Mutations in a nanobody designed against a RelE/ParE family toxin

The target is a type II toxin-antitoxin system RelE/ParE family toxin from Planctomycetota, possibly a single domain of it.

Target sequence: MSLPVVLGPRAQADLRDAFTWYEQQQAGLGRRCLADIGVTFRHIGLFPQGYQQVEGDVRAAPTHRFPYRVYYRLLANEVYVLGVLPDRTDPRHHQRRLARD

Starting nanobody, numbered sequentially along the chain: QVQLVESGGGSVQAGGSLRLSCAASGNTSSIYVMGWFRQGPGKEREGVASISLIKGTTYYTDSVKGRFTISQDNAKNTIYLQMNSLKPEDTAMYFCAGIRASYDFSPVNPSYHYWGRGTQVTVSS

The predicted pose of the binder on its target:
């Protein structure tokens, strides 16, 4: 039923950055942040067409408790995650990283 | 362990309405997302609608936008699917699903997804 979710190298680095940032704020908070991102990955795998296309074939899915968005492409047999970035309204928002590396 | 129980299915003529309910019981505190899926005769199971139990944000597949509304009652651990302007192509077994929070990223691990038994919706022309 669920499509596999594959993380690109930029998305993997984004997860490490998110974990590190929140763990520095409070022990255990990085783990909670990653749990929230994980729910979003699983939701995308179950409902890959449910999130809005934001540019071309790229879709964005917001996390539920922490201020992140998951950017992904829907491919024939998988979901390919391009990046996991702070929400556009978050002061830490960086230029969106799409389709690089 | 989480159990999901659907109700409200039945038969209705085209143009009619039905309201599905899905009650969650058990260790529900870690369920972040619930939603509705359906499987029609000879078709693959497809997502219909989902809702974040945390933010209240809703998501719909295109074929039901404007006709179906998903909602939640947090006090009862229950979600609803209001189905209006029903069409014969909406005929399907409708399943409730839930997604549990965990730092494990694998979406195919069944311990992170909970499914109800389904409730049949039949729309006659």
């Amino acid at each position: 039923m669920s499509l596999p979710v594959v993380l690109g190298p930029r998305a993997q680095a984004d997860l490490r950055d998110a974990f590190t940032w929140y763990e520095q704020q409070q022990a255990g908070l990085g783990r909670r942040c990653l749990a929230d991102i994980g729910v979003t990955f699983r939701h995308i795998g179950l409902f890959p067409q449910g999130y809005q296309q934001v540019e071309g074939d790229v879709r964005a899915a917001p996390t539920h408790r922490f201020p992140y968005r998951v950017y992904y492409r829907l491919l024939a047999n998988e979901v390919y995650v391009l990046g996991v970035l702070p929400d556009r309204t978050d002061p830490r928002h960086h230029q969106r990283r799409l389709a690089r590396d | 362990q989480v159990q999901l129980v659907e109700s409200g299915g039945g038969s209705v003529q085209a143009g009619g309405s039905l309201r599905l309910s899905c009650a969650a019981s058990g260790n529900t505190s870690s369920i972040y997302v619930m939603g509705w899926f359906r499987q029609g005769p000879g078709k693959e199971r497809e997502g219909v609608a989902s809702i974040s139990l945390i933010k209240g944000t809703t998501y719909y597949t295109d074929s039901v936008k404007g006709r179906f509304t998903i909602s939640q009652d947090n006090a009862k651990n229950t979600i609803y699917l209001q189905m209006n302007s029903l069409k014969p192509e909406d005929t399907a077994m409708y399943f409730c699903a839930g997604i549990r929070a965990s730092y494990d990223f694998s979406p195919v691990n069944p311990s992170y997804h909970y499914w109800g038994r389904g409730t049949q919706v039949t729309v006659s022309s």

All structures and binding changes described here are computational predictions, not measurements.

The first candidate carries P107Q in CDR3, where the proline only grazes target V5, F41 and R42. The mutation is predicted to destabilize the complex, so the starting design remains the incumbent. Q107 retains just a faint contact with target R42, and although binder V108 reaches target V5 and F41, binder I99 loses target L46. Proline restricts the backbone, and its removal may unsettle the loop.

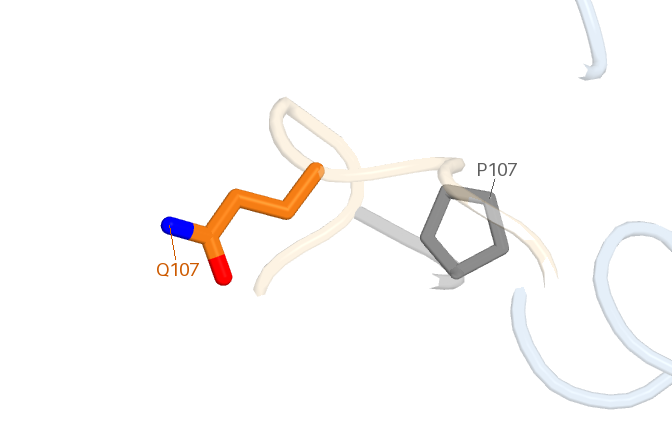
Close-up of P107Q with the old binder laid onto the new pose, the old side chain gray and the new one orange; target residues, blue in close-ups, are too distant to be drawn here. Dashes in these pictures mark polar contacts in a single prediction; the discussion ignores those that don't recur across predictions.

Candidate 2 is S50N/Y103D. In CDR2, S50 hydrogen-bonds to target H43, while Y103 in CDR3 lies against target R31. This design is expected to be a much weaker binder. It cannot be placed reliably on the target, so its contacts are unknown. Crowding at position 50 and loss of the aromatic ring at 103 are both possible causes.

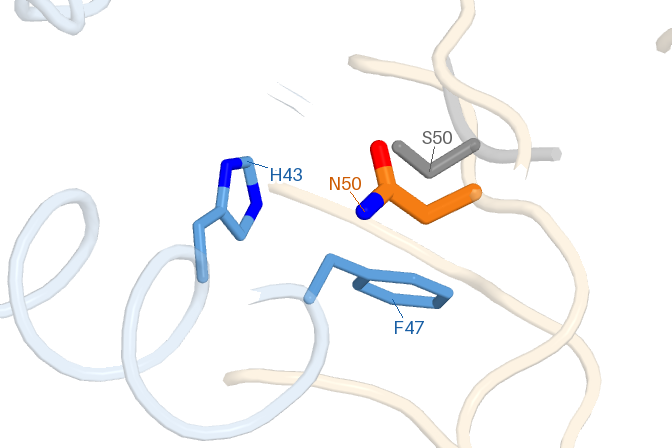
S50N, shown with target H43 and F47.

Candidate 3 combines Y32R/Y112F. Y32 in CDR1 contacts target D36, V39, H64 and R65 and hydrogen-bonds to R65, whereas Y112 in CDR3 merely brushes target R42. The pair is predicted to destabilize the complex severely. R32 keeps only target V39 and brings its positive charge close to target R65; F112 meets target L46. Repulsion and lost ring contacts at position 32 are the likelier explanation, although neither mutation is tested alone.

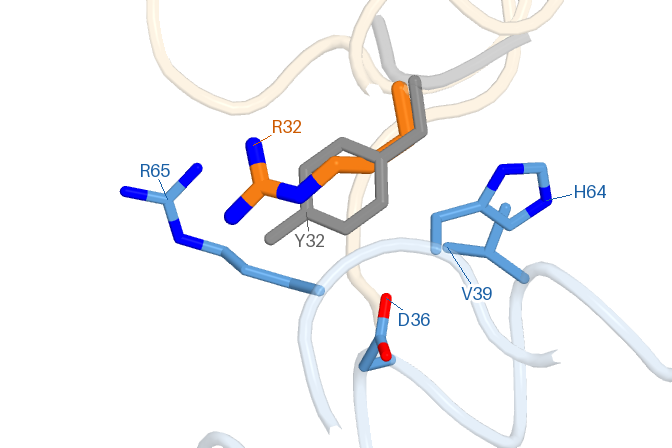
Y32R, shown with target D36, V39, H64 and R65.

In candidate 4, S50L/S106Q replaces the serine bonded to target H43 and a CDR3 serine in marginal contact with target R42. A much weaker binder is expected, and no dependable pose emerges. Leucine cannot reproduce the hydroxyl's hydrogen bond and may be too bulky, but Q106 could also contribute.

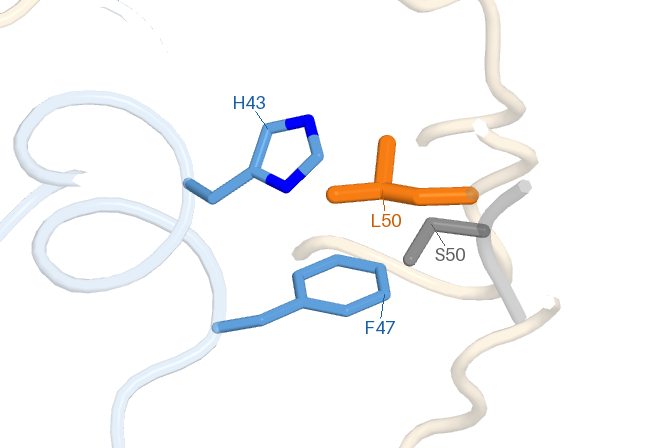
S50L beside target H43 and F47.

Candidate 5, S111K, changes a CDR3 serine that has no persistent contact with the target. It is predicted to destabilize the complex. The lysine finds no partner either, while binder Y59 loses target F47 and binder F105 loses target G38. Added positive charge may be unwelcome near this arginine-rich surface, but the contacts give no direct explanation.

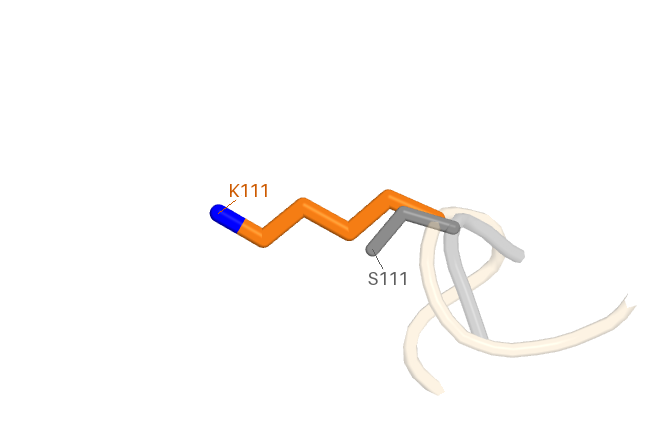
S111K, with no target residue near enough to be drawn.

Candidate 6 introduces H113I at a CDR3 position where histidine rests against target L46. It is expected to be a stronger binder and becomes the incumbent. I113 keeps target L46 and adds target R42, although binder F105 loses target G38. A branched hydrocarbon side chain probably suits the leucine and the aliphatic stem of the arginine better than a polar imidazole does.

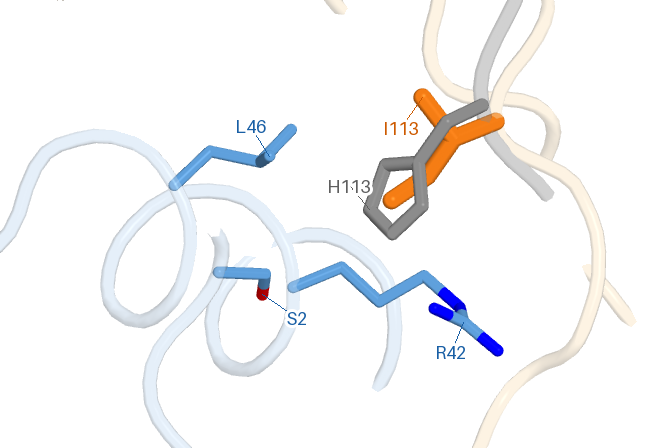
H113I, shown with target S2, R42 and L46.

Candidate 7 is P107N/I113P. In the incumbent, P107 sits against target F41 and I113 spans target R42 and L46. Together the mutations are predicted to destabilize the complex. N107 makes no lasting contact, and P113 holds only target L46. Each gives up some nonpolar contact, so either could account for the result.

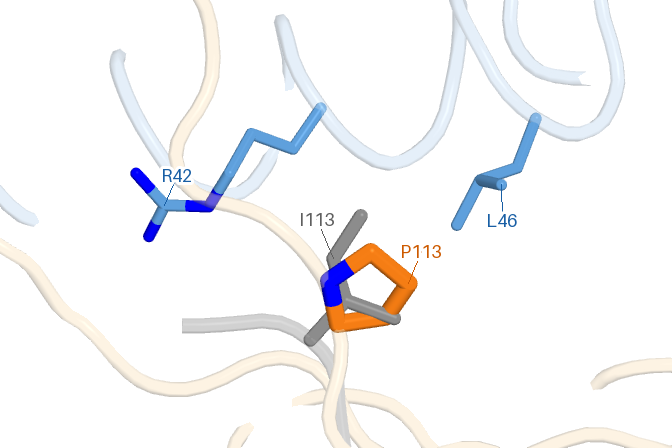
I113P next to target R42 and L46.

Candidate 8 makes two CDR3 mutations, N109H/I113G. The backbone of N109 hydrogen-bonds to target R42, and I113 covers target R42 and L46. The expected result is a far weaker binder. Neither new residue engages the target steadily, though binder F37 gains target F47. Glycine probably leaves the nonpolar patch exposed, and the lost backbone bond may add to the cost.

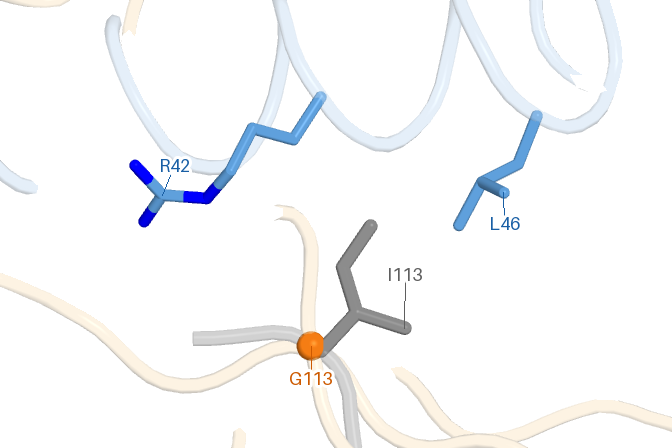
I113G, shown with target R42 and L46.

Candidate 9 carries S50Y/S102R. Here S50 bonds to target H43 and also touches target F47, while S102 in CDR3 skims target A35. The combination is predicted to destabilize the complex greatly, and the model finds no convincing arrangement of the chains. Asparagine, leucine and tyrosine at position 50 share this result, which suggests a tight space, although each comes with another mutation.

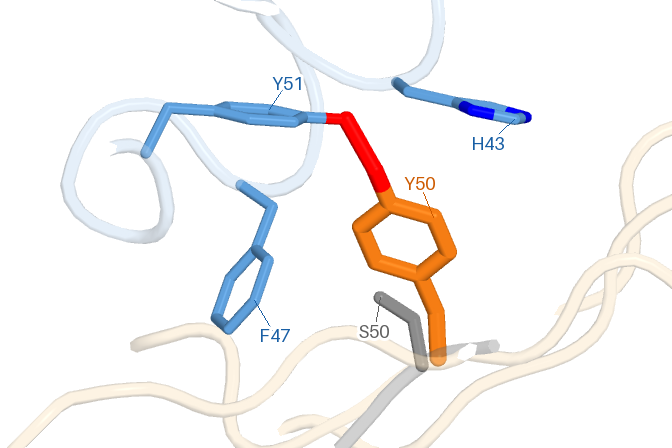
S50Y among target H43, F47 and Y51.

Candidate 10, S111L, alters a serine that still lacks a steady target contact. It is expected to be neither a stronger nor a weaker binder, and the incumbent stays. L111 does not engage the target, and new contacts of binder F37 with target F47 and binder Y59 with target G50 bring no net benefit. Since leucine is tolerated, the cost of lysine here may reflect charge more than bulk.

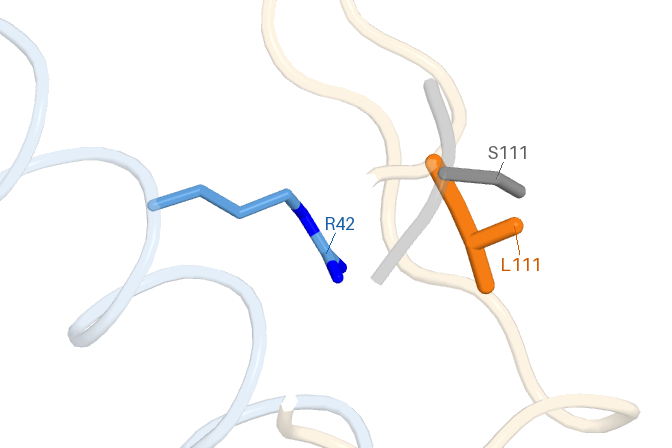
S111L, shown with target R42.

Candidate 11 shortens or reshapes neighboring CDR1 residues with Y32G/V33T. Y32 lies among target D36, V39, H64 and R65, bonding to R65, and V33 touches target H43 and H64. Strong destabilization of the complex is predicted, with no trustworthy pose. Glycine removes the whole ring and its hydroxyl, and threonine makes a nonpolar contact site more polar; either change could matter.

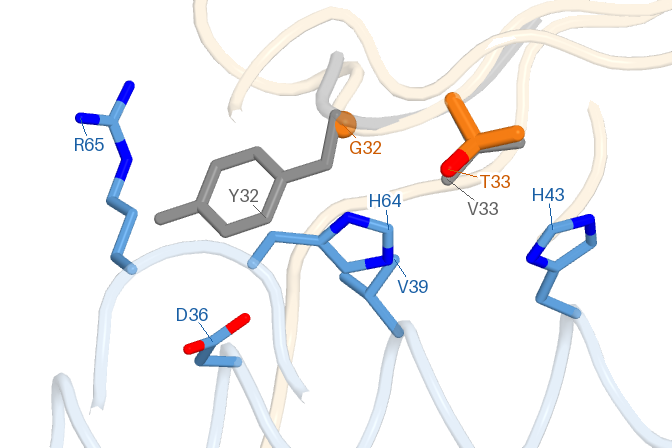
Y32G/V33T laid onto the earlier design's pose, with target D36, V39, H43, H64 and R65.

Candidate 12 is K55R/F105A. K55 in CDR2 hydrogen-bonds to the backbone of target T63 and leans on target H64; F105 in CDR3 now contacts target F19 and R31. This design is expected to be a stronger binder and takes over as the incumbent. R55 preserves the lysine's interactions, and A105 has no stable contact. Binder F37 gains target F47, and binder Y59 gains target G50. The flat guanidinium may fit the target loop better, or the smaller alanine may let CDR3 settle, but the contacts do not decide between them.

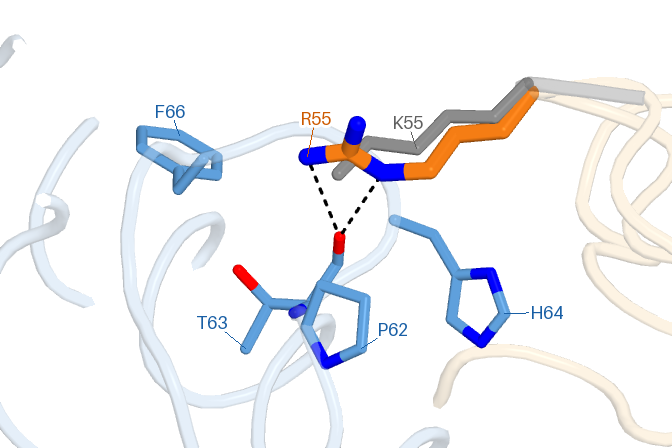
K55R, shown with target P62, T63, H64 and F66.

Candidate 13 brings in two aromatic residues, V33W/V108Y. V33 contacts target H43 and H64, and V108 in CDR3 contacts target L7 and F41. The pair is predicted to destabilize the complex substantially. W33 extends to target L46 and F47, Y108 trades target F41 for L15, and binder I99 loses target H43. The large rings may displace well-fitted neighbors, so a wider reach need not mean a better fit.

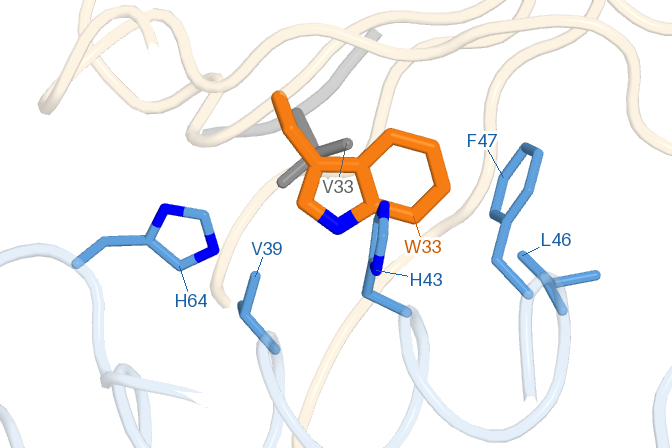
W33 replacing V33, with target V39, H43, L46, F47 and H64.

Candidate 14, S106N, changes a CDR3 serine that is now clear of the target. The predicted stability of the complex is essentially unchanged, and the mutation is not kept. N106 also makes no steady contact, as would suit an exposed position that accepts either small polar residue.

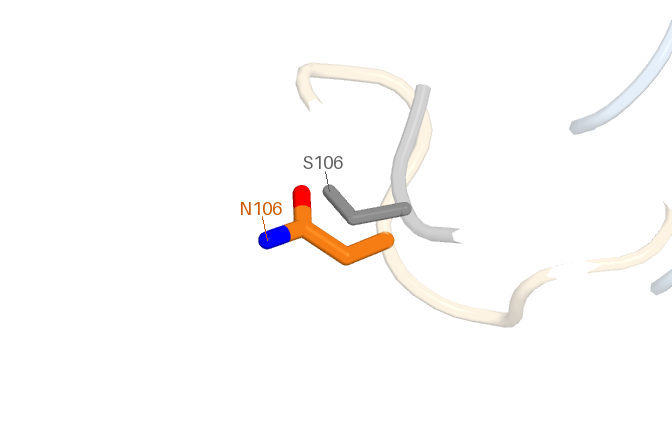
S106N, with no target residue within drawing range.

Candidate 15 makes the CDR2 mutation Y59S, where tyrosine lies against target F47 and G50. It is expected to bind about as strongly as the incumbent, which is retained. S59 loses target F47 but keeps target G50 and hydrogen-bonds to its backbone, while binder S50 fits more closely against target H43. These gains plausibly offset the missing ring.

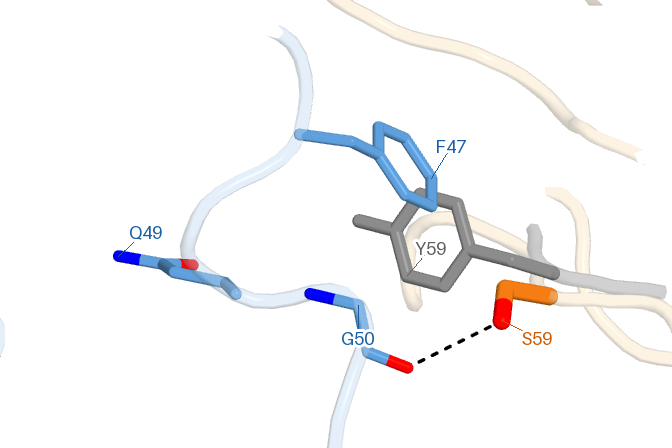
Y59S, shown with target F47, Q49 and G50.

Candidate 16 is N109S/Y112D, at CDR3 positions that have no persistent target contact in the incumbent. The mutations are predicted to stabilize the complex, and this design becomes the incumbent. S109 and D112 each lightly touch target R42, and the backbone of binder S111 gains a hydrogen bond to it. Aspartate may complement the arginine's charge and serine may let the loop approach, but their contributions cannot be separated.

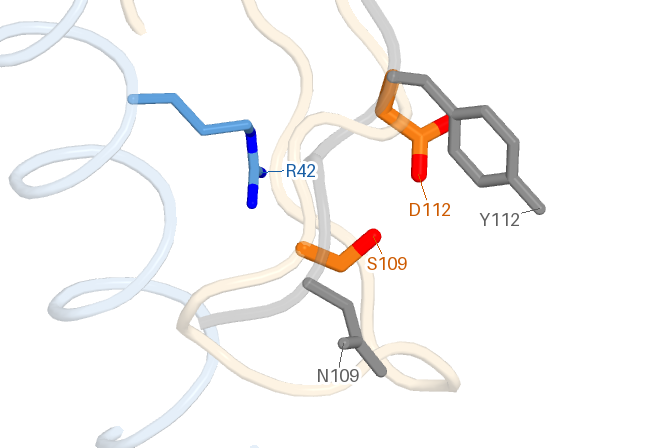
N109S/Y112D near target R42.

Candidate 17 carries V33F/S109V. V33 touches target H43 and H64, and S109 is at the edge of target R42. A considerably weaker binder is expected. F33 contacts the same histidines, while V109 loses touch with the target. Binder R100 loses its backbone bond to target R42, binder V108 loses target F41, and binder Y59 shifts from target F47 to H43 and Y51. As with tryptophan, a ring at position 33 may force the interface to rearrange, though V109 could also disturb CDR3.

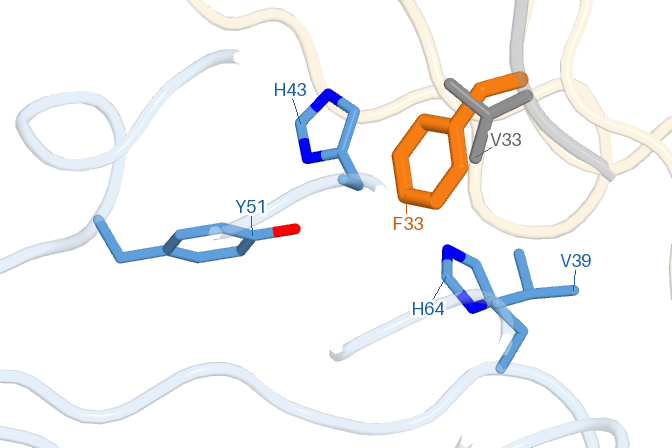
V33F, shown with target V39, H43, Y51 and H64.

Candidate 18, P107S, replaces a proline that now nestles against target L15 and F41. The mutation is predicted to destabilize the complex. S107 has no steady contact, and the backbone bonds from binder R100 and S111 to target R42 both disappear. Together with the glutamine and asparagine variants, this suggests that proline both shapes the loop and supplies nonpolar surface.

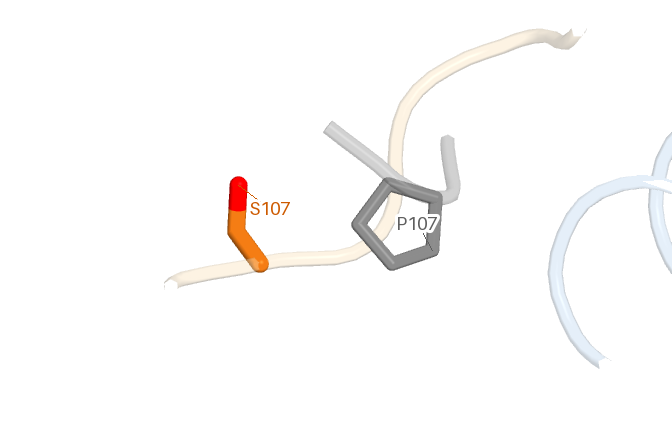
P107S with the old binder laid onto the new pose and no target residue close enough to be drawn.

Candidate 19 exchanges isomers with I54L/I99L. I54 in CDR2 contacts target H64 and R65, and I99 in CDR3 lies along target V39, R42, H43 and L46. It is expected to be a far weaker binder. L54 loses target H64 and L99 loses target V39; binder Y32 also loses its bond to target R65, and binder I113 leaves target L46. Because size and hydrophobicity hardly change, the branching of the side chain probably matters at one or both sites.

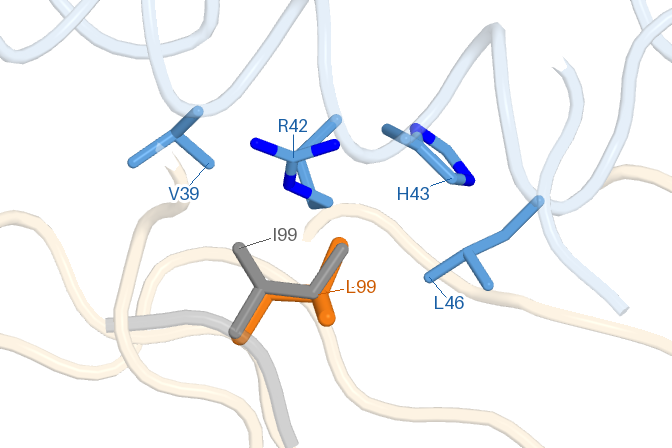
I99L, shown with target V39, R42, H43 and L46.

The best design overall is candidate 16, which carries K55R/F105A/N109S/Y112D/H113I. It has a confidently modelled interface and is expected to be a much stronger binder than the starting nanobody.

Final sequence: QVQLVESGGGSVQAGGSLRLSCAASGNTSSIYVMGWFRQGPGKEREGVASISLIRGTTYYTDSVKGRFTISQDNAKNTIYLQMNSLKPEDTAMYFCAGIRASYDASPVSPSDIYWGRGTQVTVSS

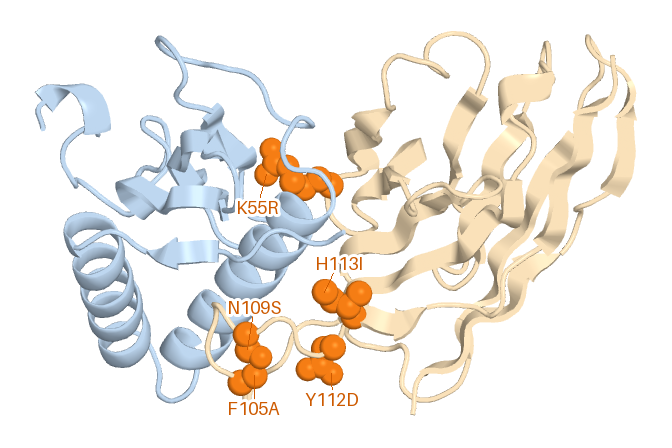
The whole final complex, with the target pale blue, the binder pale orange and side chains that differ from the start as orange spheres.

The predictions favor close-fitting nonpolar side chains along the target helix bearing V39, R42, H43 and L46. Binder I99 lies along this surface, and isoleucine at 113 is the only isolated mutation predicted to strengthen binding. Binder P107 and V108 cover the patch formed by target L7, L15 and F41. Target R42 hydrogen-bonds to the CDR3 backbone at R100 and S111, and the favored loop has serine at 109 and aspartate at 112, a pair tested only together.

Around target H43, H64 and R65, the favored binder keeps tyrosine at 32, compact valine at 33, serine at 50 and isoleucine at 54, though this evidence comes from paired mutations. Arginine at 55 bonds to the backbone of target T63 and is favored jointly with alanine at 105. There is some latitude at binder positions 59, 106 and 111. The predictions argue against positive charge at 32 or 111, aromatic rings at 33, larger residues at 50, polar replacements for P107, loss of the branched side chain at 113, and treating leucine as interchangeable with isoleucine at 54 and 99.